# A minibinder against the exodeoxyribonuclease 7 small subunit

The starting design is a 72-residue minibinder that lays helices 1 and 3 against the exodeoxyribonuclease 7 small subunit from Desulfobacteraceae.

Starting design: MIKLLKRIISLIGRMAGKVVEKVLKERNEGPKKNDPIIEEVVREIERILLYPEESSESMVDKISEVIKKVIN

Target: MPRKKTFESTLMQLEEIVRELESGTLTLEESIKKFETGMACSKYCLQTLDKTEKKITLLMKDSQGDLVEEPFNHES

Folding the sequences together gives this model.
Amino acid sequence: MPRKKTFESTLMQLEEIVRELESGTLTLEESIKKFETGMACSKYCLQTLDKTEKKITLLMKDSQGDLVEEPFNHES
Amino acid sequence: MIKLLKRIISLIGRMAGKVVEKVLKERNEGPKKNDPIIEEVVREIERILLYPEESSESMVDKISEVIKKVIN
């Protein structure tokens, strides 16, 4: 039952990591590990935006809105 | 699209800044509120992200490299 990672869930994960780091509750080692995870999340989000921009620029309005995926019935 | 990009950039900058702050606090003395090392790192990250090269992976790799230099 593997589900693809979604942009929105990854962005939410990134936001949570930032909040954890800003809370000041993490040790140095924990902070570095969270940072590494956050950078992976950022990379995914930026890659997704880049692909979306290229698809839109590649053709035209006929494809606009085609990039929005909605979760229907699967793990969130 | 530009709003989402700016949001992601801001999150990366905040995350990187806090890690650098933590590193400095743990090594020597506590960081100053306007520590120039932290400001320089955040500014470098913003420049990388605002002026993207050809790939988003390259940008993230460059940011990670900047942070590694500060951590060491």
């Amino acid at each position: 039952m593997p589900r693809k990672k979604t942009f929105e869930s990854t962005l939410m994960q990134l936001e949570e990591i930032v909040r954890e780091l800003e809370s000041g509750t993490l040790t140095l080692e924990e902070s570095i590990k969270k940072f590494e995870t956050g950078m992976a999340c950022s990379k995914y989000c930026l890659q997704t935006l880049d692909k979306t921009e290229k698809k839109i620029t590649l053709l035209m309005k006929d494809s606009q809105g085609d990039l929005v995926e909605e979760p229907f019935n699967h793990e969130s | 699209m530009i709003k989402l990009l700016k949001r992601i950039i801001s999150l990366i900058g905040r995350m990187a800044g806090k890690v650098v702050e933590k590193v400095l606090k743990e090594r020597n003395e506590g960081p100053k509120k306007n520590d120039p090392i932290i400001e320089e790192v955040v500014r470098e990250i913003e420049r990388i992200l605002l002026y993207p090269e050809e790939s988003s992976e390259s940008m993230v790799d460059k940011i990670s490299e900047v942070i590694k230099k500060v951590i060491n």

On binder helix 1, Leu4, Ile8, Leu11, Ile12, Met15 and Val19 cover a largely hydrophobic surface, while Arg7 and Arg14 form salt bridges with target Glu15 and Glu22. Helix 3 rests along the target from Phe35 to Gln47. All structures and effects here are computed predictions, plausible but untested by experiment.

Each design applies its swaps to the binder of the best design so far.

## Helix 3 and the amino terminus

In I9H/S56G/K62R, only binder Ser56 starts with a steady contact, hydrogen bonding to the backbone of target Leu46. Following these swaps, the modelled complex is about equally stable. Gly56 loses that contact, binder Glu57 loses its hydrogen bond to target Gln47, and His9 only grazes target Leu46. Both bonds may be dispensable. The starting design stays.

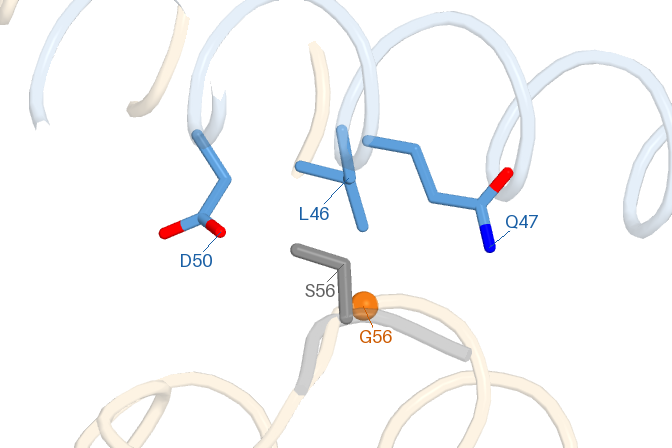
S56G near target Leu46, Gln47 and Asp50, with the old residue gray, the new one orange and the target's blue. Dashes in these pictures mark polar contacts in a single prediction; the text follows the consensus of the predictions, so the two can differ.

V19L/V60I enlarges two valines, the first against target Leu21 and Phe35, the second against Met39 and Lys43. Assuming the binder acquires both, the complex is expected to be about as stable as before. Leu19 trades target Leu21 for Ser31 and Ile32, and Ile60 adds target Leu46, apparently to no net benefit. Neither is kept.

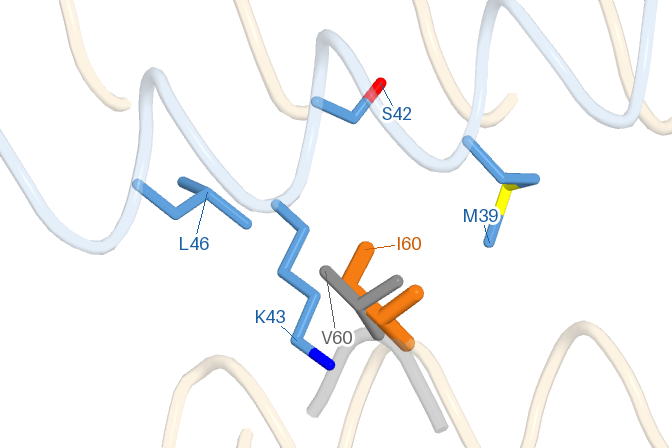
V60I among target Met39, Ser42, Lys43 and Leu46.

M1S/I8V/K18T shortens Met1, which lies on target Leu49 and Glu53; Ile8, on target Phe7, Cys45, Leu46 and Leu49; and Lys18, on target Leu21 and Glu22. The predicted outcome for engagement is essentially no change, so the starting design remains. The Ser1 backbone hydrogen bonds to target Glu53, Val8 meets target Ser42, Cys45 and Leu46, and Thr18 retains target Leu21. Gains and losses may cancel.

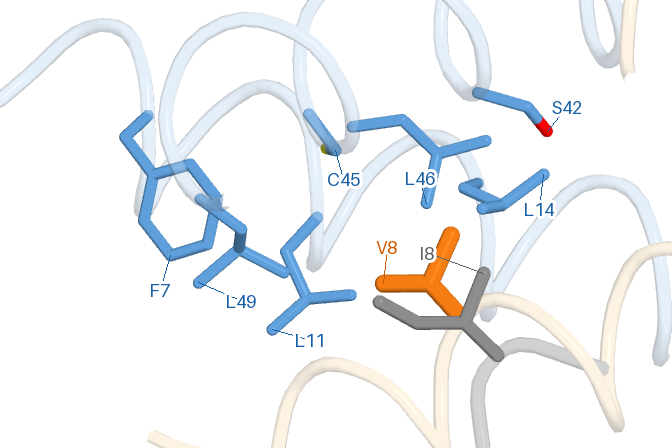
I8V with target Phe7, Ser42, Cys45, Leu46 and Leu49.

M1S/G17I again takes the methionine off target Leu49 and Glu53, and replaces a glycine with no steady contact. Following this pair, the complex is predicted to be more stable, making this the best design so far. Ser1 merely brushes target Leu49 and Ile17 finds no partner, so contacts do not explain the gain. Replacing a flexible glycine may steady helix 1.

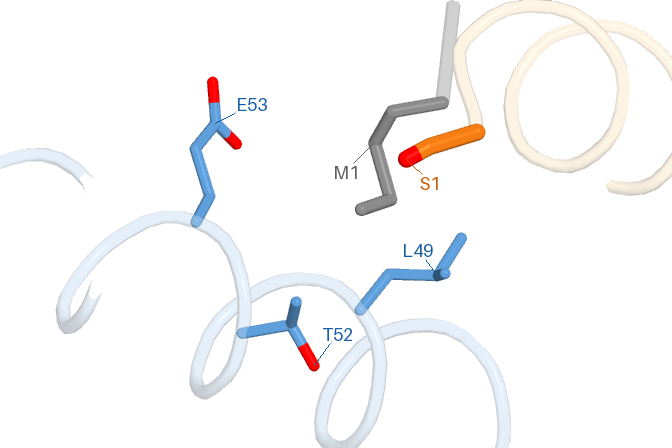
M1S beside target Leu49, Thr52 and Glu53.

## Around target Leu28 and Phe35

V23A/S64T/I67V alters Val23 on target Leu28, Ser64 at the fringe of target Met39, and Ile67 on target Phe35. With these swaps, the complex is expected to be more stable, and all are carried forward. Ala23 skims target Leu28, Thr64 skims target Phe35 and Met39, and Val67 keeps its partner. Binder Ser56 gains a hydrogen bond to target Asp50. Smaller side chains at 23 and 67 may let the helices settle better, though no swap is isolated.

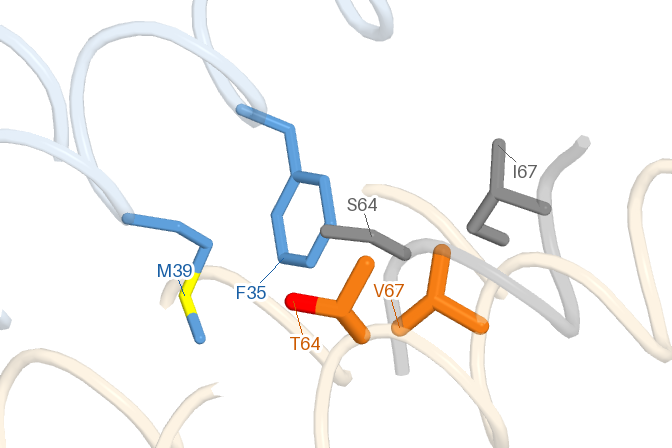
I67V and S64T facing target Phe35 and Met39.

S1F/K18Y/A23V adds bulk at Ser1, here hydrogen bonded to target Glu53; Lys18, on target Glu22; and Ala23, near target Leu28. The computed outcome for engagement is a loss. Phe1 lies on target Leu49, Tyr18 bonds to the backbone of target Leu21, and Val23 reaches target Leu28 and Ile32. The bonds to target Glu53 and Asp50 disappear, however, perhaps because the bulk shifts the binder.

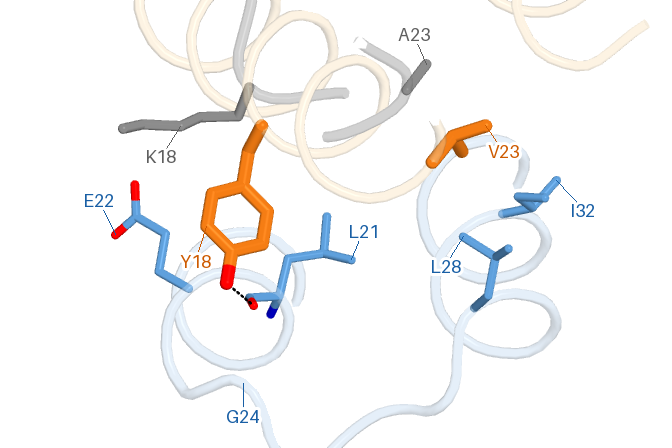
K18Y and A23V near target Leu21, Glu22, Leu28 and Ile32.

## The rim of the interface

L5V/R7K changes Leu5, loosely touching target Leu46 and Leu49, and Arg7, paired with target Glu15. Following the swaps, predicted stability is about equal, and they are dropped. Val5 rests on target Leu49 and Lys7 preserves the salt bridge, suggesting that either positive side chain serves.

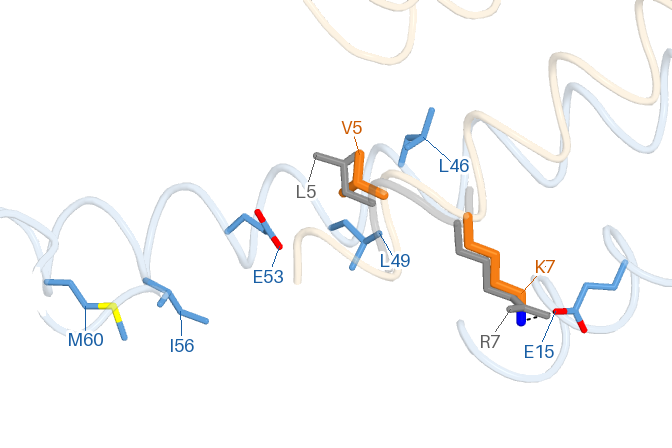
L5V and R7K with target Glu15, Leu46 and Leu49.

S56G/M59T replaces Ser56, which contacts target Leu46 and Asp50, and Met59, which grazes that same leucine. Assuming both swaps, the modelled complex will be about as stable as before, so neither is kept. Gly56 loses the hydrogen bond and Thr59 has no steady partner, again implying that the serine's bond matters little.

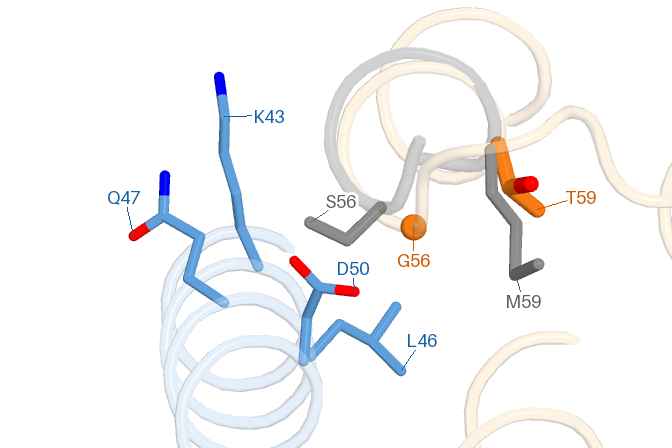
S56G and M59T near target Lys43, Leu46 and Asp50.

K6R/S10N alters helix 1 residues without lasting target contacts. The predicted outcome for engagement is no real change, and the pair is set aside. Arg6 and Asn10 also stay free of the target, as might be expected of polar residues facing solvent.

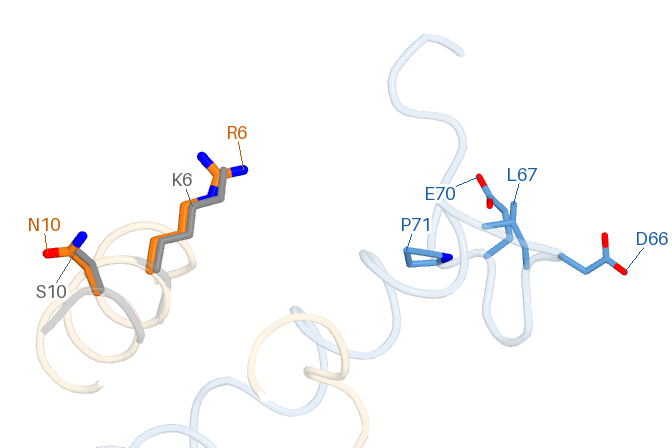
K6R and S10N with target Asp66, Leu67, Glu70 and Pro71.

## The hydrophobic face of helix 1

K6R/M15I/E26V changes the unengaged Lys6, Glu26 on target Leu28, and the central Met15, nestled among target Leu14, Leu21, Phe35, Gly38 and Met39. Following these swaps, the modelled complex is about equally stable, and they are not retained. Ile15 exchanges target Gly38 for Ile17 and Val18, while Val26 stays on target Leu28. The central site seems to accept another hydrophobic shape.

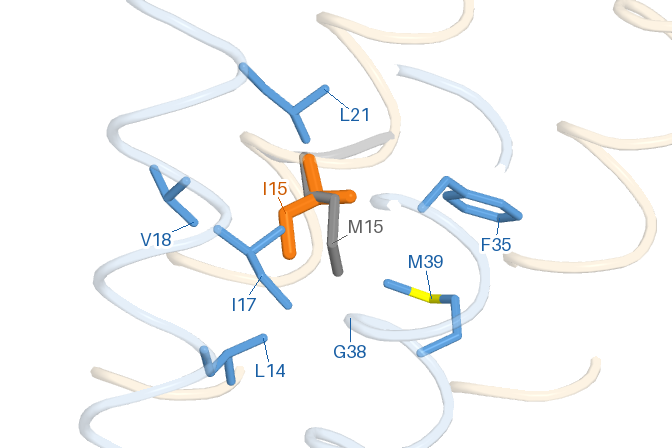
M15I among target Leu14, Ile17, Val18, Leu21, Phe35 and Met39.

K3M/I8V/P31K trims Ile8, now on target Phe7, Cys45 and Leu46, and replaces Lys3 and the loop residue Pro31, neither in steady contact. Assuming the binder acquires these, the complex is predicted to be more stable, and this becomes the best design so far. Val8 releases target Phe7, while Met3 and Lys31 remain unengaged. Binder Leu5, Ile9 and Lys18 gain contacts with target Leu49, Met60 and Leu21, respectively. Helix 1 may sit better, but I8V also appeared in a neutral design and cannot take sole credit.

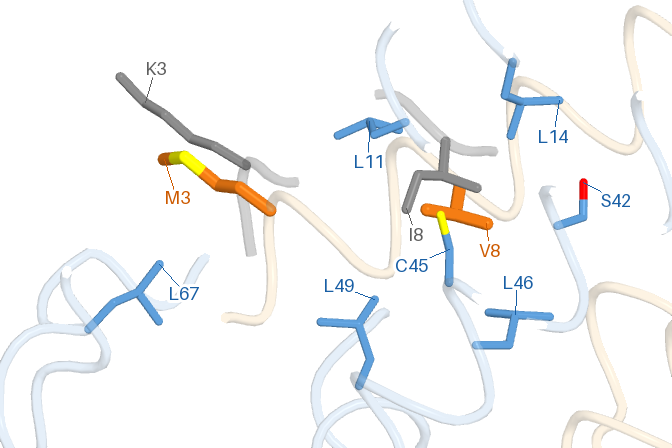
I8V and K3M with target Cys45, Leu46, Leu49 and Leu67.

M3L/I12M/V60I involves the unengaged Met3, Ile12 on target Met39 and Ser42, and Val60 on target Met39 and Lys43. The computed outcome is about unchanged engagement, so nothing is carried forward. Met12 keeps the same partners and Ile60 again adds target Leu46. This patch may already be adequately filled.

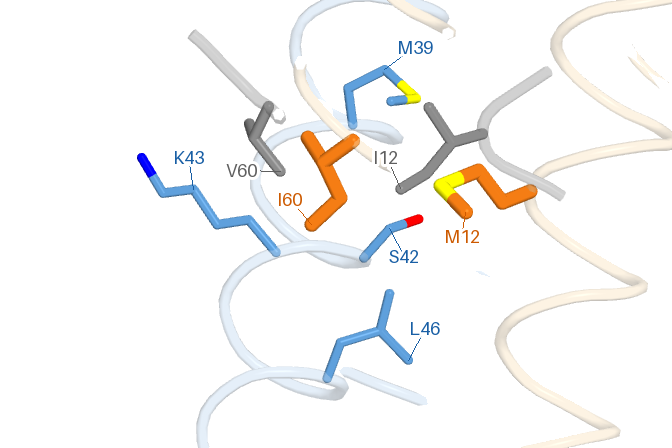
V60I and I12M beside target Met39, Ser42, Lys43 and Leu46.

S1H/M15Q/V60I repeats that Val60 swap, and replaces Ser1, bonded to target Glu53, and Met15 in its hydrophobic site. Following this set, the modelled complex is less stable. His1 makes only glancing contacts, and Gln15 hydrogen bonds to target Ser42 but leaves target Leu14 and Leu21. Since V60I appears in neutral designs, burying a polar amide is a plausible cause, although His1 may contribute.

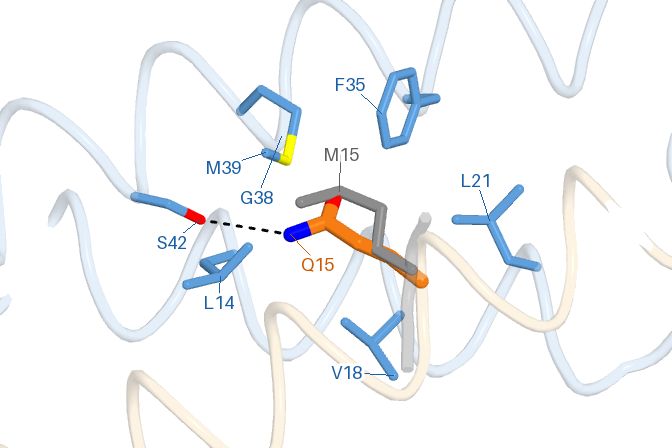
M15Q among target Leu14, Leu21, Phe35, Met39 and Ser42.

M3V/A16F/A23W changes the unengaged Met3 and puts aromatic rings at Ala16, just reaching target Phe35, and Ala23, on target Leu28. With these swaps, the complex is expected to be far less stable. Both rings lie on those same partners, but binder Leu5, Ile9 and Met15 lose target Ile56, Met60 and Met39, respectively. The rings probably need more room than these sites offer, displacing helix 1.

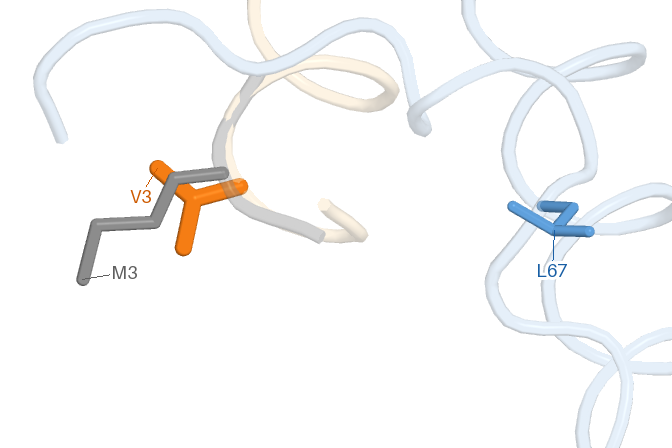
M3V with target Leu67.

## The charged flanks and helix ends

R14K/A16Q/S56R alters Arg14, on target Val18 and paired with Glu22; Ala16, near target Phe35; and Ser56, on target Leu46. The predicted outcome for engagement is a large loss. Lys14 lacks the salt bridge, while Gln16 and Arg56 press on their hydrophobic neighbors. The missing charge pair and the long polar side chains on nonpolar surface could each be costly.

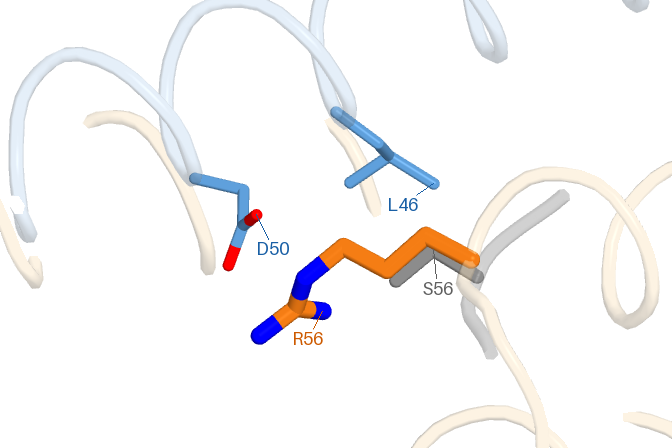
S56R beside target Leu46 and Asp50.

R7M/V19I/E57R replaces Arg7, paired with target Glu15; Val19, on target Leu21, Ser31 and Phe35; and Glu57, against target Lys43 and bonded to Gln47. Following these swaps, the complex is predicted to be less stable. Met7 touches target Leu11 but forfeits the salt bridge, Ile19 trades target Leu21 for Ile32, and Arg57 keeps only target Lys43, a like charge. Poorer electrostatics is a likely explanation.

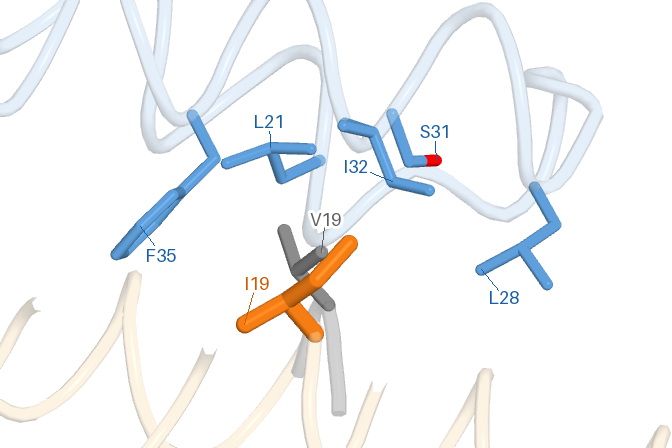
V19I among target Leu21, Ser31, Ile32 and Phe35.

L5V/D61I/I71V changes Leu5 on target Leu49 and Ile56, Asp61 in a salt bridge with target Lys43, and Ile71 on target Ile32. Assuming the binder acquires them, the modelled complex will be more stable, and all are kept. Val5 holds target Leu49, Val71 holds target Ile32, and binder Val8 gains target Ser42. Ile61 has no steady contact, so that salt bridge seems expendable. The contacts do not clearly explain the gain.

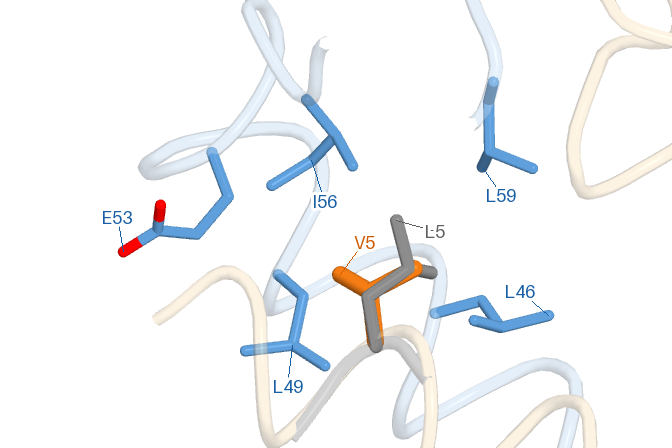
L5V near target Leu46, Leu49 and Ile56, with the old binder laid onto the new pose.

S1L/K18T/E26V replaces Ser1, lightly touching target Leu49 and Glu53; Lys18, on target Leu21 and Glu22; and Glu26, grazing target Leu28. The computed outcome for engagement is a large loss. Leu1 and Val26 contact their neighbors more fully, but Thr18 gives up target Glu22 and binder Lys22 leaves target Thr27. K18T and E26V each occur in earlier neutral designs, so Leu1 or the combination may be responsible.

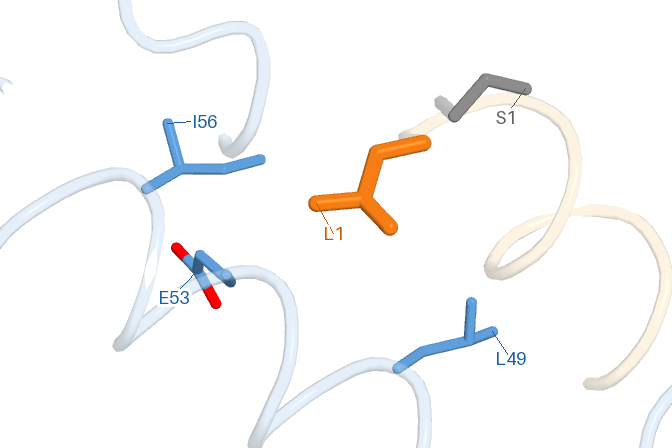
S1L near target Leu49, Glu53 and Ile56, with the old binder laid onto the new pose.

## The whole interface

The best design overall carries M1S/G17I, V23A/S64T/I67V, K3M/I8V/P31K and L5V/D61I/I71V. It is predicted to engage the target far better than the starting design, through a confidently modelled interface.

Final design: SIMLVKRVISLIGRMAIKVVEKALKERNEGKKKNDPIIEEVVREIERILLYPEESSESMVIKITEVVKKVVN

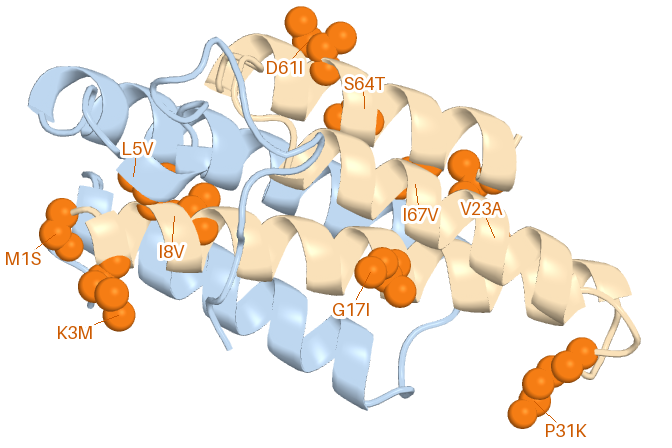
The final complex, with the target pale blue, the binder pale orange and side chains that differ from the start as orange spheres.

The predictions favor a continuous hydrophobic stripe on binder helix 1, made of Leu4, Val5, Val8, Leu11, Ile12, Met15 and Val19. Position 15 appears to need a nonpolar side chain, with methionine or isoleucine both accepted. Helix 3 supports the stripe with modest aliphatic residues: Val60 and Ile63 on target Met39, Val67 on target Phe35, and Val71 on target Ile32.

Along the edge, they favor positive side chains at binder positions 7 and 14 that reach target Glu15 and Glu22, and the best design retains the hydrogen bond from Lys22 to the backbone of target Leu26. Small residues suit binder positions 1, 16 and 23.

The features to avoid, each inferred from combined swaps, are bulk at those small positions, a polar residue at 15, loss of the helix 1 salt bridges, and arginine at 56 or 57. Added contact alone does not reliably improve predicted binding.